The target was the catalytic subunit of molybdopterin synthase: MAVTIRLQREDFDAGAEMARLVGGRTDIGAVVTFSGICRDHEDGRGVTAMTLEHYPGMAEDEIARHVAEAQSRWPLQGVTVIHRYGRMTPGDNIVLVVTASAHRDAAFAAAEFLMDFLKTRAPFWKREEHGGAASWVDAKESDDHAARRWTAATSGRGRR

The starting design was an 85-residue helical minibinder: SELEKELEEIKELALGFSDEALEIAQERIEELGKKVDLSEEQKEMMKEKKEIVKKVKNPEKLRNEKYNLILFFYYIMKEAIKKNQ

Folding the sequences together gives this model.
């Protein structure tokens, strides 16, 4: 089975990634492609940017573990998961999941399984900016945005 | 090493993903952190993430965040142990 897992700042081309997974193969009967895209609105508020942070190796390993679980549950010929990190603005791609199987049901089920994980449990910390004049919700802001931020609470002390 | 073996046991416990397992795993990994030679930067990162989790109110989301906190500690400690060997 072909597996691609990448975390990257750079954008990606969903059509190109699908073509790369399928290219030259004759044993694939179904491909499901899901793109998560940055929206301009969240929880009734306008969003001008979002920033995703991750700890190196952690997200890759957790995604790989879930891809391996999907492989054990469904007959898959290929899986691609690409997740961006860093600062993104409305309309930007965030995440791509491509699943390929001989059978439609397996391709859909695996894609849904992986997206449920990525949406709920993937180890990313998110900050959102609301309105250009409001500095992004930084460590100094004490409102409800702190609960969505990845690293604002450095309450510990010092460095080594 | 014994530190590495205990760290892996804690991860396996956390994979059980029950409230009890996560509570025990968190206690064990924090105690293990006292034995690992962590840099001040690593300690600060761990404390920051712990404070974020304290603010989570939704019970189901809290379970997910505790799991991710434990994994975050696991990766930091795994890196620290490897550097000191």
């Amino acid at each position: 089975m072909a597996v691609t897992i990448r975390l990257q700042r750079e954008d990606f081309d969903a059509g190109a990634e699908m073509a790369r997974l399928v290219g030259g193969r004759t044993d694939i009967g179904a491909v499901v492609t899901f793109s998560g895209i940055c929206r301009d609105h969240e929880d009734g508020r306008g969003v001008t940017a979002m920033t995703l942070e991750h700890y190196p190796g952690m997200a890759e390993d957790e995604i790989a573990r879930h891809v391996a679980e999907a492989q054990s549950r469904w007959p898959l010929q290929g899986v691609t998961v690409i997740h961006r990190y860093g600062r993104m603005t409305p309309g930007d791609n965030i995440v791509l999941v491509v699943t390929a199987s001989a059978h439609r049901d397996a391709a859909f089920a695996a894609a849904e399984f992986l997206m449920d994980f990525l949406k709920t449990r993937a180890p990313f910390w998110k900050r959102e900016e609301h309105g250009g004049a409001a500095s992004w919700v930084d460590a100094k802001e004490s409102d409800d945005h702190a609960a969505r931020r990845w690293t604002a609470a450095t309450s510990g002390r010092g460095r080594r | 090493s014994e530190l590495e073996k205990e760290l892996e046991e804690i991860k396996e416990l956390a994979l059980g993903f029950s409230d009890e397992a996560l509570e025990i795993a968190q206690e064990r990994i924090e105690e293990l952190g006292k034995k690992v030679d962590l840099s001040e930067e690593q300690k600060e990162m761990m404390k920051e993430k712990k404070e974020i989790v304290k603010k989570v109110k939704n019970p189901e989301k809290l379970r997910n965040e505790k799991y991710n906190l434990i994994l975050f500690f696991y990766y930091i400690m795994k890196e620290a142990i490897k550097k000191n060997q």

The site on the target combined a largely nonpolar patch (Y55, M58, P123 and W125) with a charged border (D61, E62, R65 and R121). The binder met it mainly through helix 4, supported by helix 3. All structures and binding outcomes described here were computed, not measured.

The first trial swapped L to E at position 15 and Y to I at position 75. The binder's L15, in helix 1, had grazed target R65, while Y75, in helix 4, had rested on target Y55 and M58 and hydrogen-bonded to D61. The pair was predicted to reduce affinity, so the start remained the working design. E15 formed a salt bridge with target R65, but the binder shifted and I75 lost target D61, which may have outweighed that gain.

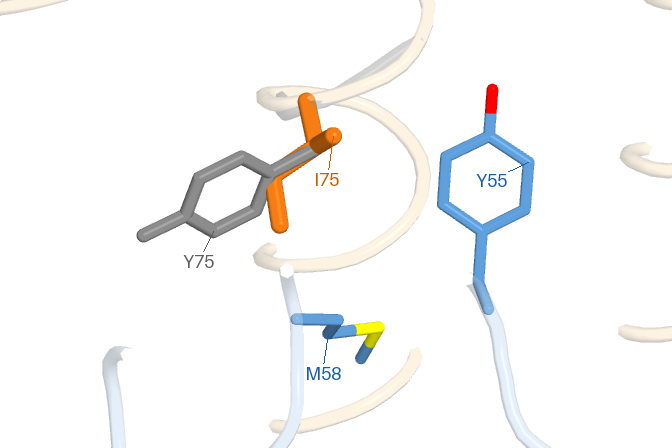
Y to I at position 75 beside target Y55 and M58, with the old side chain gray, the new one orange and target residues blue. Dashes in these pictures mark polar contacts in a single prediction; only those that persist from model to model count as bonds in the text.

The second trial altered helix 3: E to W at position 44, E to D at 51 and I to M at 52. Only I52 had reached the target, brushing T151. The computed effect on binding was about neutral, and the swaps were dropped. In a shifted pose M52 met target W125, apparently to little benefit, while the other two made no lasting contact.

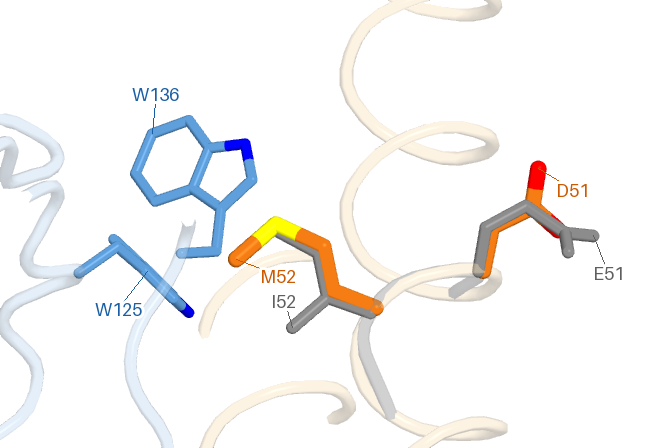
I to M at position 52 and E to D at 51, with target W125 and W136.

Next came F to Y at loop position 17 and F to T at 72, in helix 4. F17 had lain against target R121, and F72 against target Y55, M58 and W125. The modelled variant bound more favorably and became the working design. Y17 kept its partner, T72 hydrogen-bonded to target W125, and the binder resettled with its I52 and V53 on that tryptophan. The smaller threonine may have allowed this fit, though neither swap was tested alone.

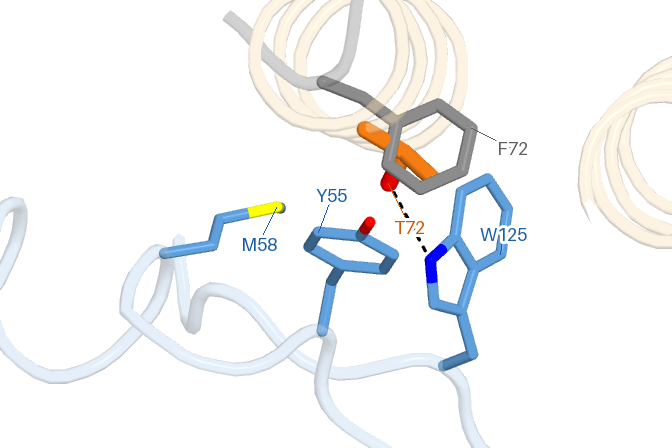
F to T at position 72, with target Y55, M58 and W125.

The fourth trial swapped N to L at position 68, in helix 4. The asparagine had touched target M58 and W125 and hydrogen-bonded to the backbone of A122 and F124. The swap improved the predicted grip and was kept. L68 nestled against target P123, F124 and W125, suggesting that nonpolar packing was worth more here than hydrogen bonds, which must repay the cost of displacing water.

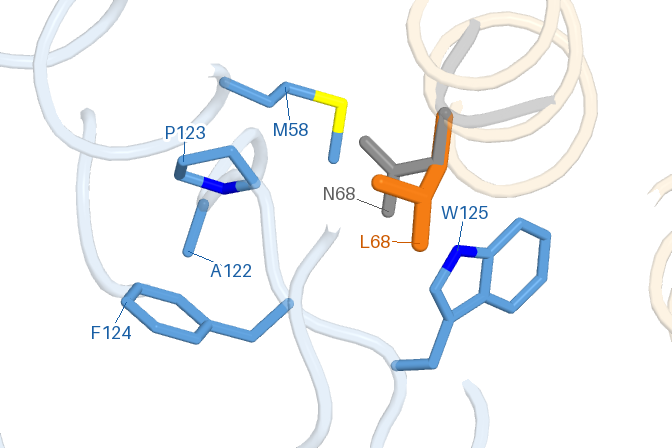
N to L at position 68, with target M58 and A122 through W125.

Two helix 4 swaps followed, K to S at position 61 and L to F at 71. K61 had lacked a steady partner, whereas L71 had sat against target M58 and E62. Predicted affinity fell sharply, and both were discarded. The binder moved, and F71 only skimmed those residues. A rigid ring probably fitted poorly in the space leucine had filled.

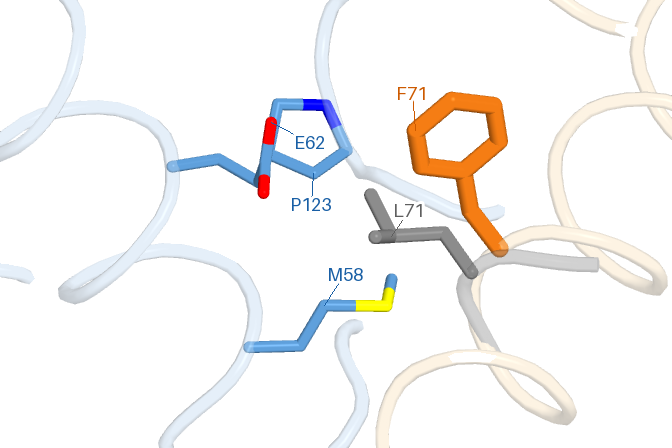
L to F at position 71, with target M58, E62 and P123.

The sixth trial swapped Y to N at position 67, where the tyrosine had hydrogen-bonded to target E62 and R65. The change was computed to be roughly neutral and was not adopted. N67 made no steady contact, which implied that those bonds had contributed little overall.

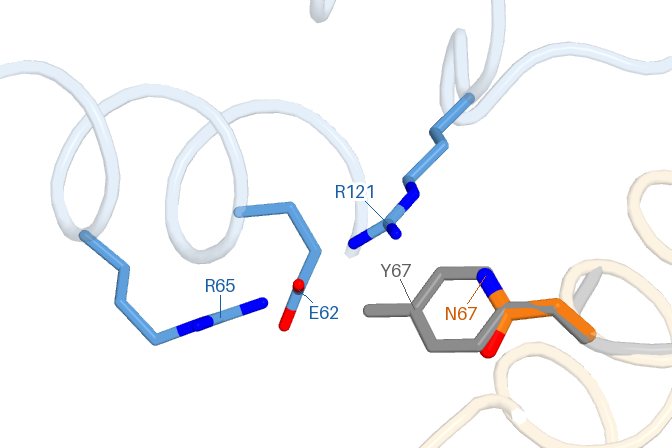
Y to N at position 67, with target E62, R65 and R121.

The seventh trial swapped Y to Q at position 75. The tyrosine had covered target Y55, M58 and D61, hydrogen-bonding to D61 and E62. The modelled variant bound less favorably than the working design and was set aside. Q75 still touched target Y55 and M58 and bonded to D61, so the likely losses were the broad aromatic face and the bond to E62.

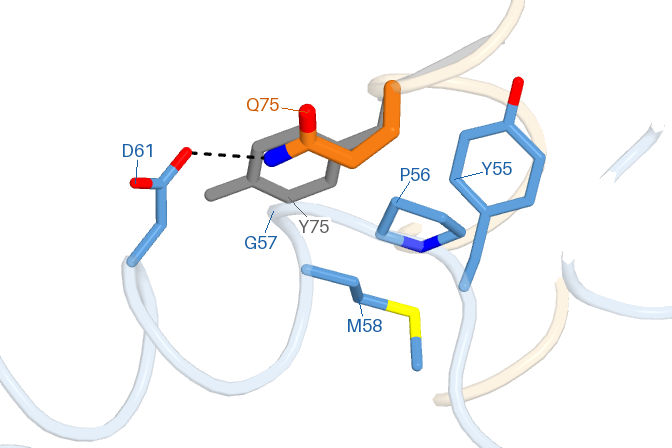
Y to Q at position 75, with target Y55, M58 and D61.

Then came E to H at position 60, a helix 4 residue without steady target contact. The predicted grip was essentially unchanged, and the glutamate stayed. Histidine found no partner either, probably explaining the indifference, although the binder's Y67 and Y75 each lost a hydrogen bond.

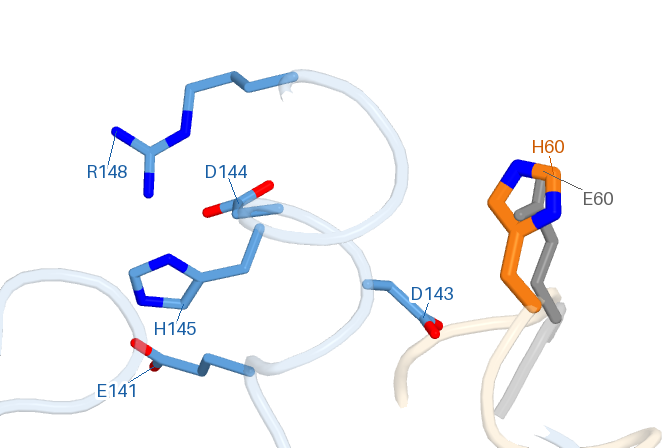
E to H at position 60, with target E141, D143 and D144.

The ninth trial combined K to Y at position 49 with Y to K at 67. K49, in helix 3, had formed a salt bridge with target E53 and leaned on W125, while Y67 had bonded to target E62 and R65. Affinity was predicted to decline, and neither swap was kept. Y49 retained only the tryptophan contact, K67 had no partner, and the binder shifted. Since Y67 had seemed dispensable, the lost bridge or the newly placed positive charge may have mattered.

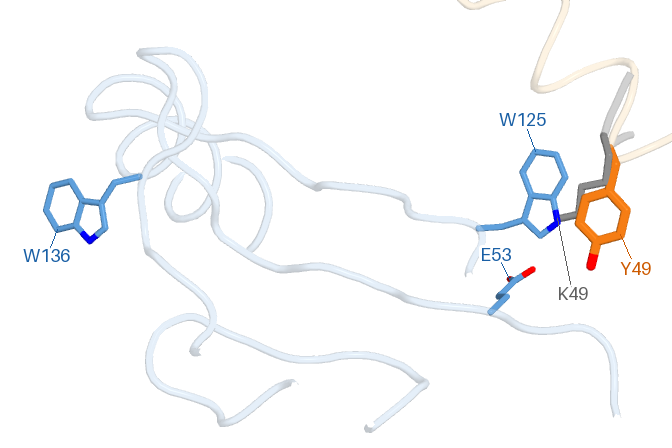
K to Y at position 49, with target E53, W125 and W136.

The tenth trial swapped Q to R at position 42, L to N at 68 and E to K at 79. Target Y55 had been brushed by Q42 and hydrogen-bonded by E79, while L68 had covered target P123 through W125. The set was computed to destabilize binding greatly and was rejected. R42 settled against target Y55, but K79 scarcely reached it, and N68 exchanged some packing for a backbone hydrogen bond. Undoing the earlier leucine gain probably explained part of the fall.

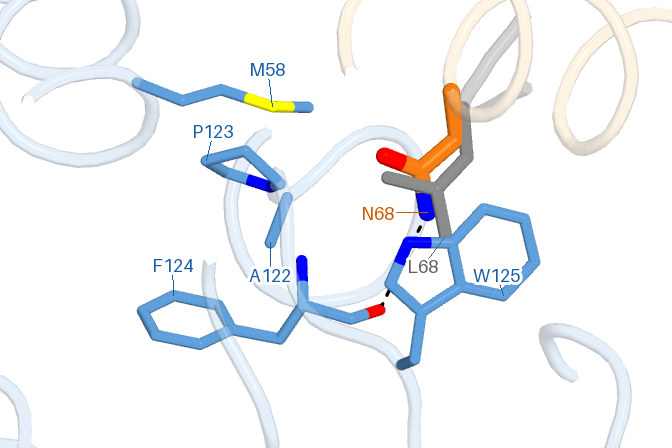
L to N at position 68, with target M58 and A122 through W125.

Next were N to Q at position 64 and L to E at 68. N64 had bonded to the backbone of target T120, and L68 had occupied the nonpolar patch. The variant was modelled as binding far less favorably and was abandoned. No reliable pose emerged, so its contacts were unknown, but burying a charge in leucine's place was a plausible cause.

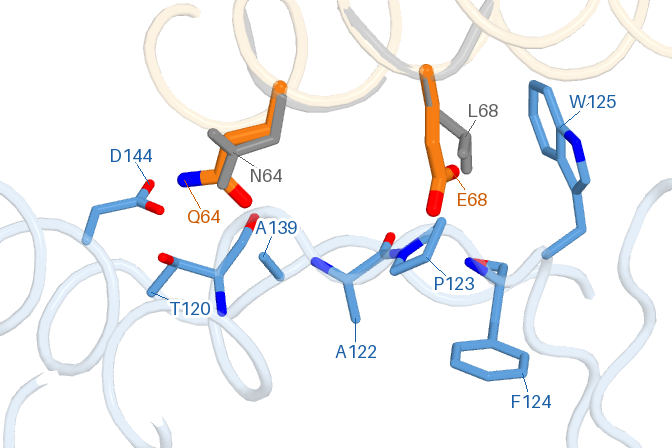
L to E at position 68 and N to Q at 64, overlaid on the earlier pose with target T120, P123, F124 and W125.

The twelfth trial swapped K to Y at position 11, Y to R at 75 and E to L at 79. K11, in helix 1, had formed a salt bridge with target E62, and both Y75 and E79 had engaged target Y55. The predicted grip loosened markedly, and the working design stood. In the shifted complex Y11 bonded to target E62 and R65, R75 paired with target D61, and L79 touched target Y55. These reasonable-looking contacts did not explain so large a loss.

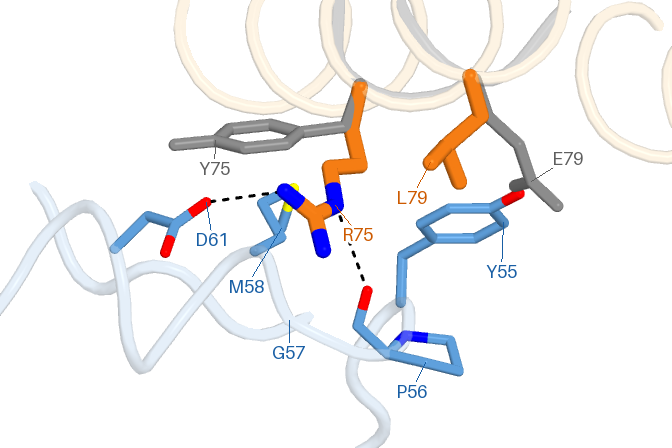
Y to R at position 75 and E to L at 79, with target Y55, M58 and D61.

A charge reversal followed, R to E at position 63, in helix 4, where the arginine had no steady target partner. It was predicted to roughly preserve affinity and was not retained. E63 also stayed unengaged, so charge there seemed to matter little.

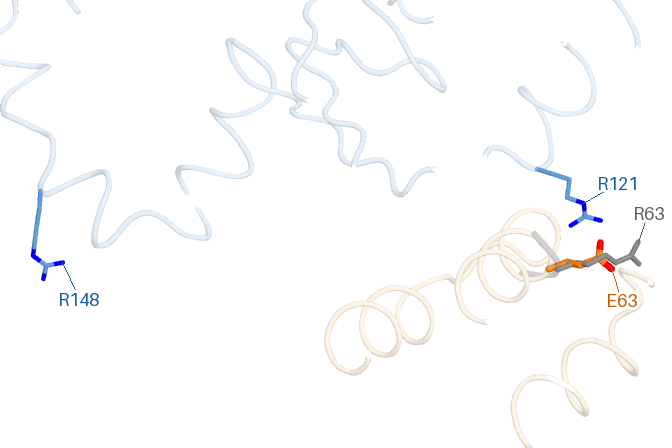
R to E at position 63, with target R121 and R148.

The fourteenth trial swapped K to Q at position 11, E to W at 12 and Y to V at 75. K11 had paired with target E62, E12 had been free, and Y75 had spanned target Y55, M58, D61 and E62. The computed effect was strongly destabilizing, and the set was dropped. The variant could not be placed with confidence. Valine was probably too short to replace tyrosine, though the other swaps may have contributed.

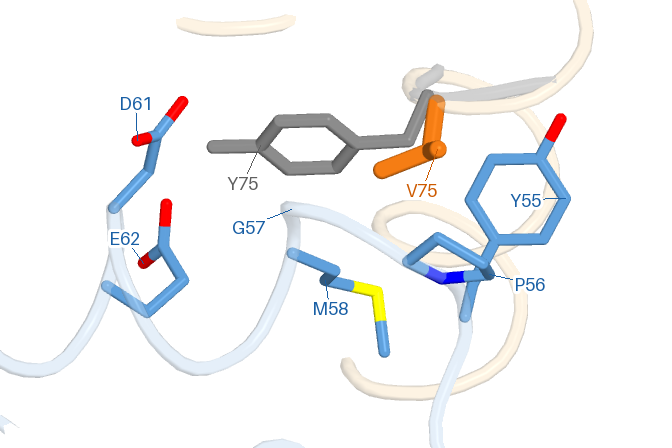
Y to V at position 75, overlaid on the earlier pose with target Y55, M58, D61 and E62.

The fifteenth trial swapped T to I at position 72, whose hydroxyl had bonded to target W125. The modelled variant bound less favorably, so threonine stayed. I72 touched target Y55, M58 and W125, but the binder's I52, V53 and L68 all lost that tryptophan. As with the original phenylalanine, a larger nonpolar residue seemed to make contacts at its neighbors' expense.

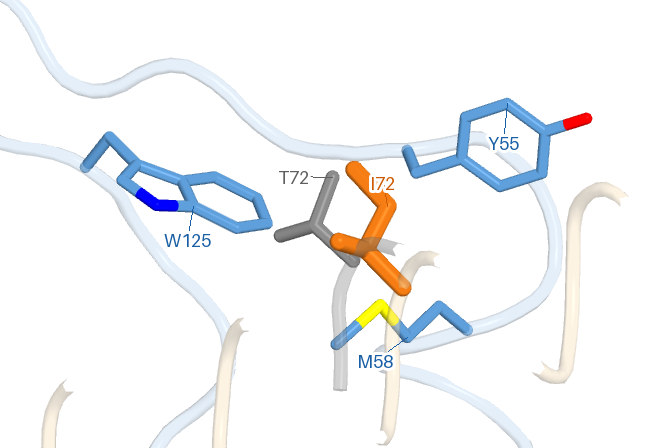
T to I at position 72, with target Y55, M58 and W125.

Then came L to D at position 15, L to M at 69 and E to D at 79. The old residues had touched target R65, W125 and Y55, respectively. Together the swaps tightened the predicted grip, and all entered the working design. D15 formed a salt bridge with target R65 and bonded through its own backbone to target R121. M69 stayed on target W125, and D79 both bonded to and pressed against target Y55. Any of the three could have supplied the gain.

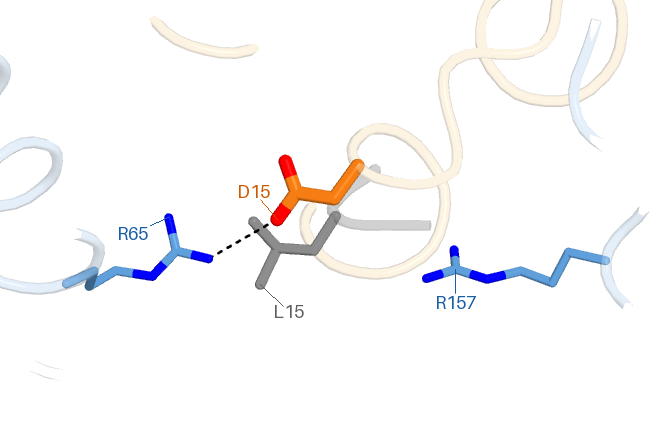
L to D at position 15, with target R65 and R157.

The seventeenth trial swapped E to M at binder position 65, in helix 4, where the glutamate had lain against the like-charged target D138. The swap was predicted to enhance affinity and was carried forward. M65 contacted target W125, W136, V137 and D138, and the binder's K61 and N64 gained hydrogen bonds to that stretch, although its D15 and K49 lost their salt bridges. Replacing repulsion with flexible nonpolar packing was the likely benefit.

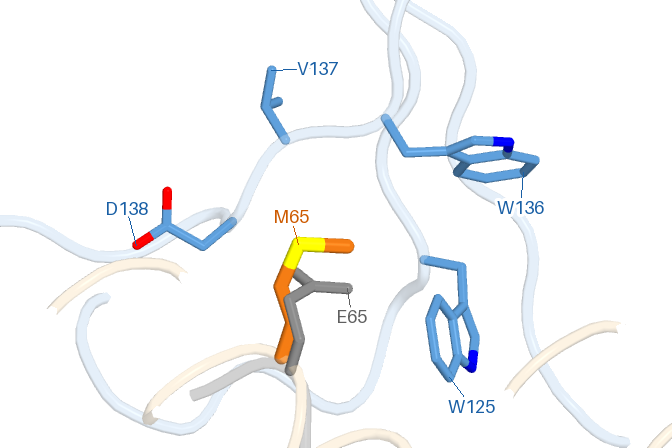
E to M at position 65, with target W125, W136, V137 and D138.

The eighteenth trial swapped I to L at position 52, which had rested on target W125 and W136. The computed result was about neutral, and isoleucine remained. L52 touched only target W125, and the binder's K61 and M65 also lost target W136. A restored salt bridge between binder K49 and target E53 may have compensated.

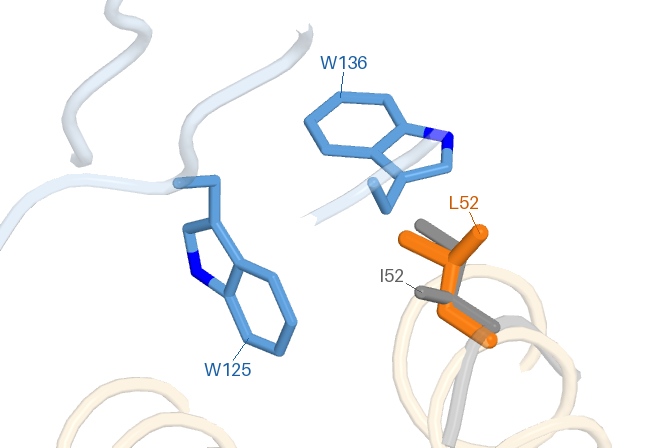
I to L at position 52, with target W125 and W136.

The best design, predicted to bind far better than the start, came from the seventeenth trial and carried D15, Y17, M65, L68, M69, T72 and D79: SELEKELEEIKELADGYSDEALEIAQERIEELGKKVDLSEEQKEMMKEKKEIVKKVKNPEKLRNMKYLMILTFYYIMKDAIKKNQ

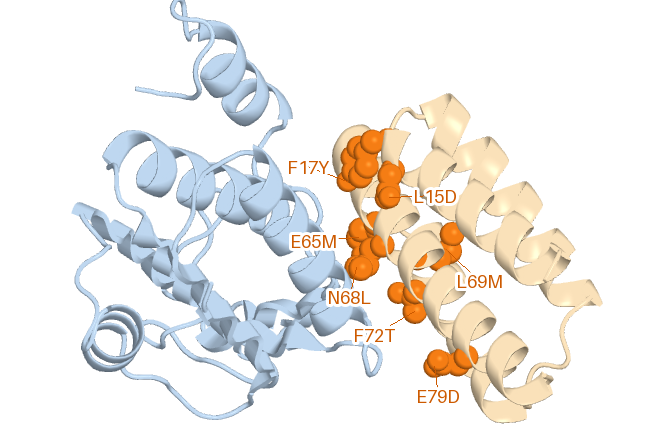
The final complex, with the target pale blue, the binder pale orange and side chains that differ from the start as orange spheres.

Overall, the predictions favored an interface carried by helix 4, with nonpolar side chains gathered around target W125. The clearest preferences, each isolated by a single swap, were methionine at binder position 65, leucine at 68, a small hydrogen-bonding threonine at 72 and tyrosine at 75, whose ring and hydroxyl could serve the nonpolar patch and its acidic border together. Leucine at 71 and an acidic residue at 79, facing target Y55, had support only from combined swaps. Binder positions 52, 60, 63 and 67 each tolerated a substitution. The predictions argued against an acid at 65 beside target D138, polar or charged residues at 68, extra bulk at 71 or 72, and every replacement tried for the tyrosine at 75.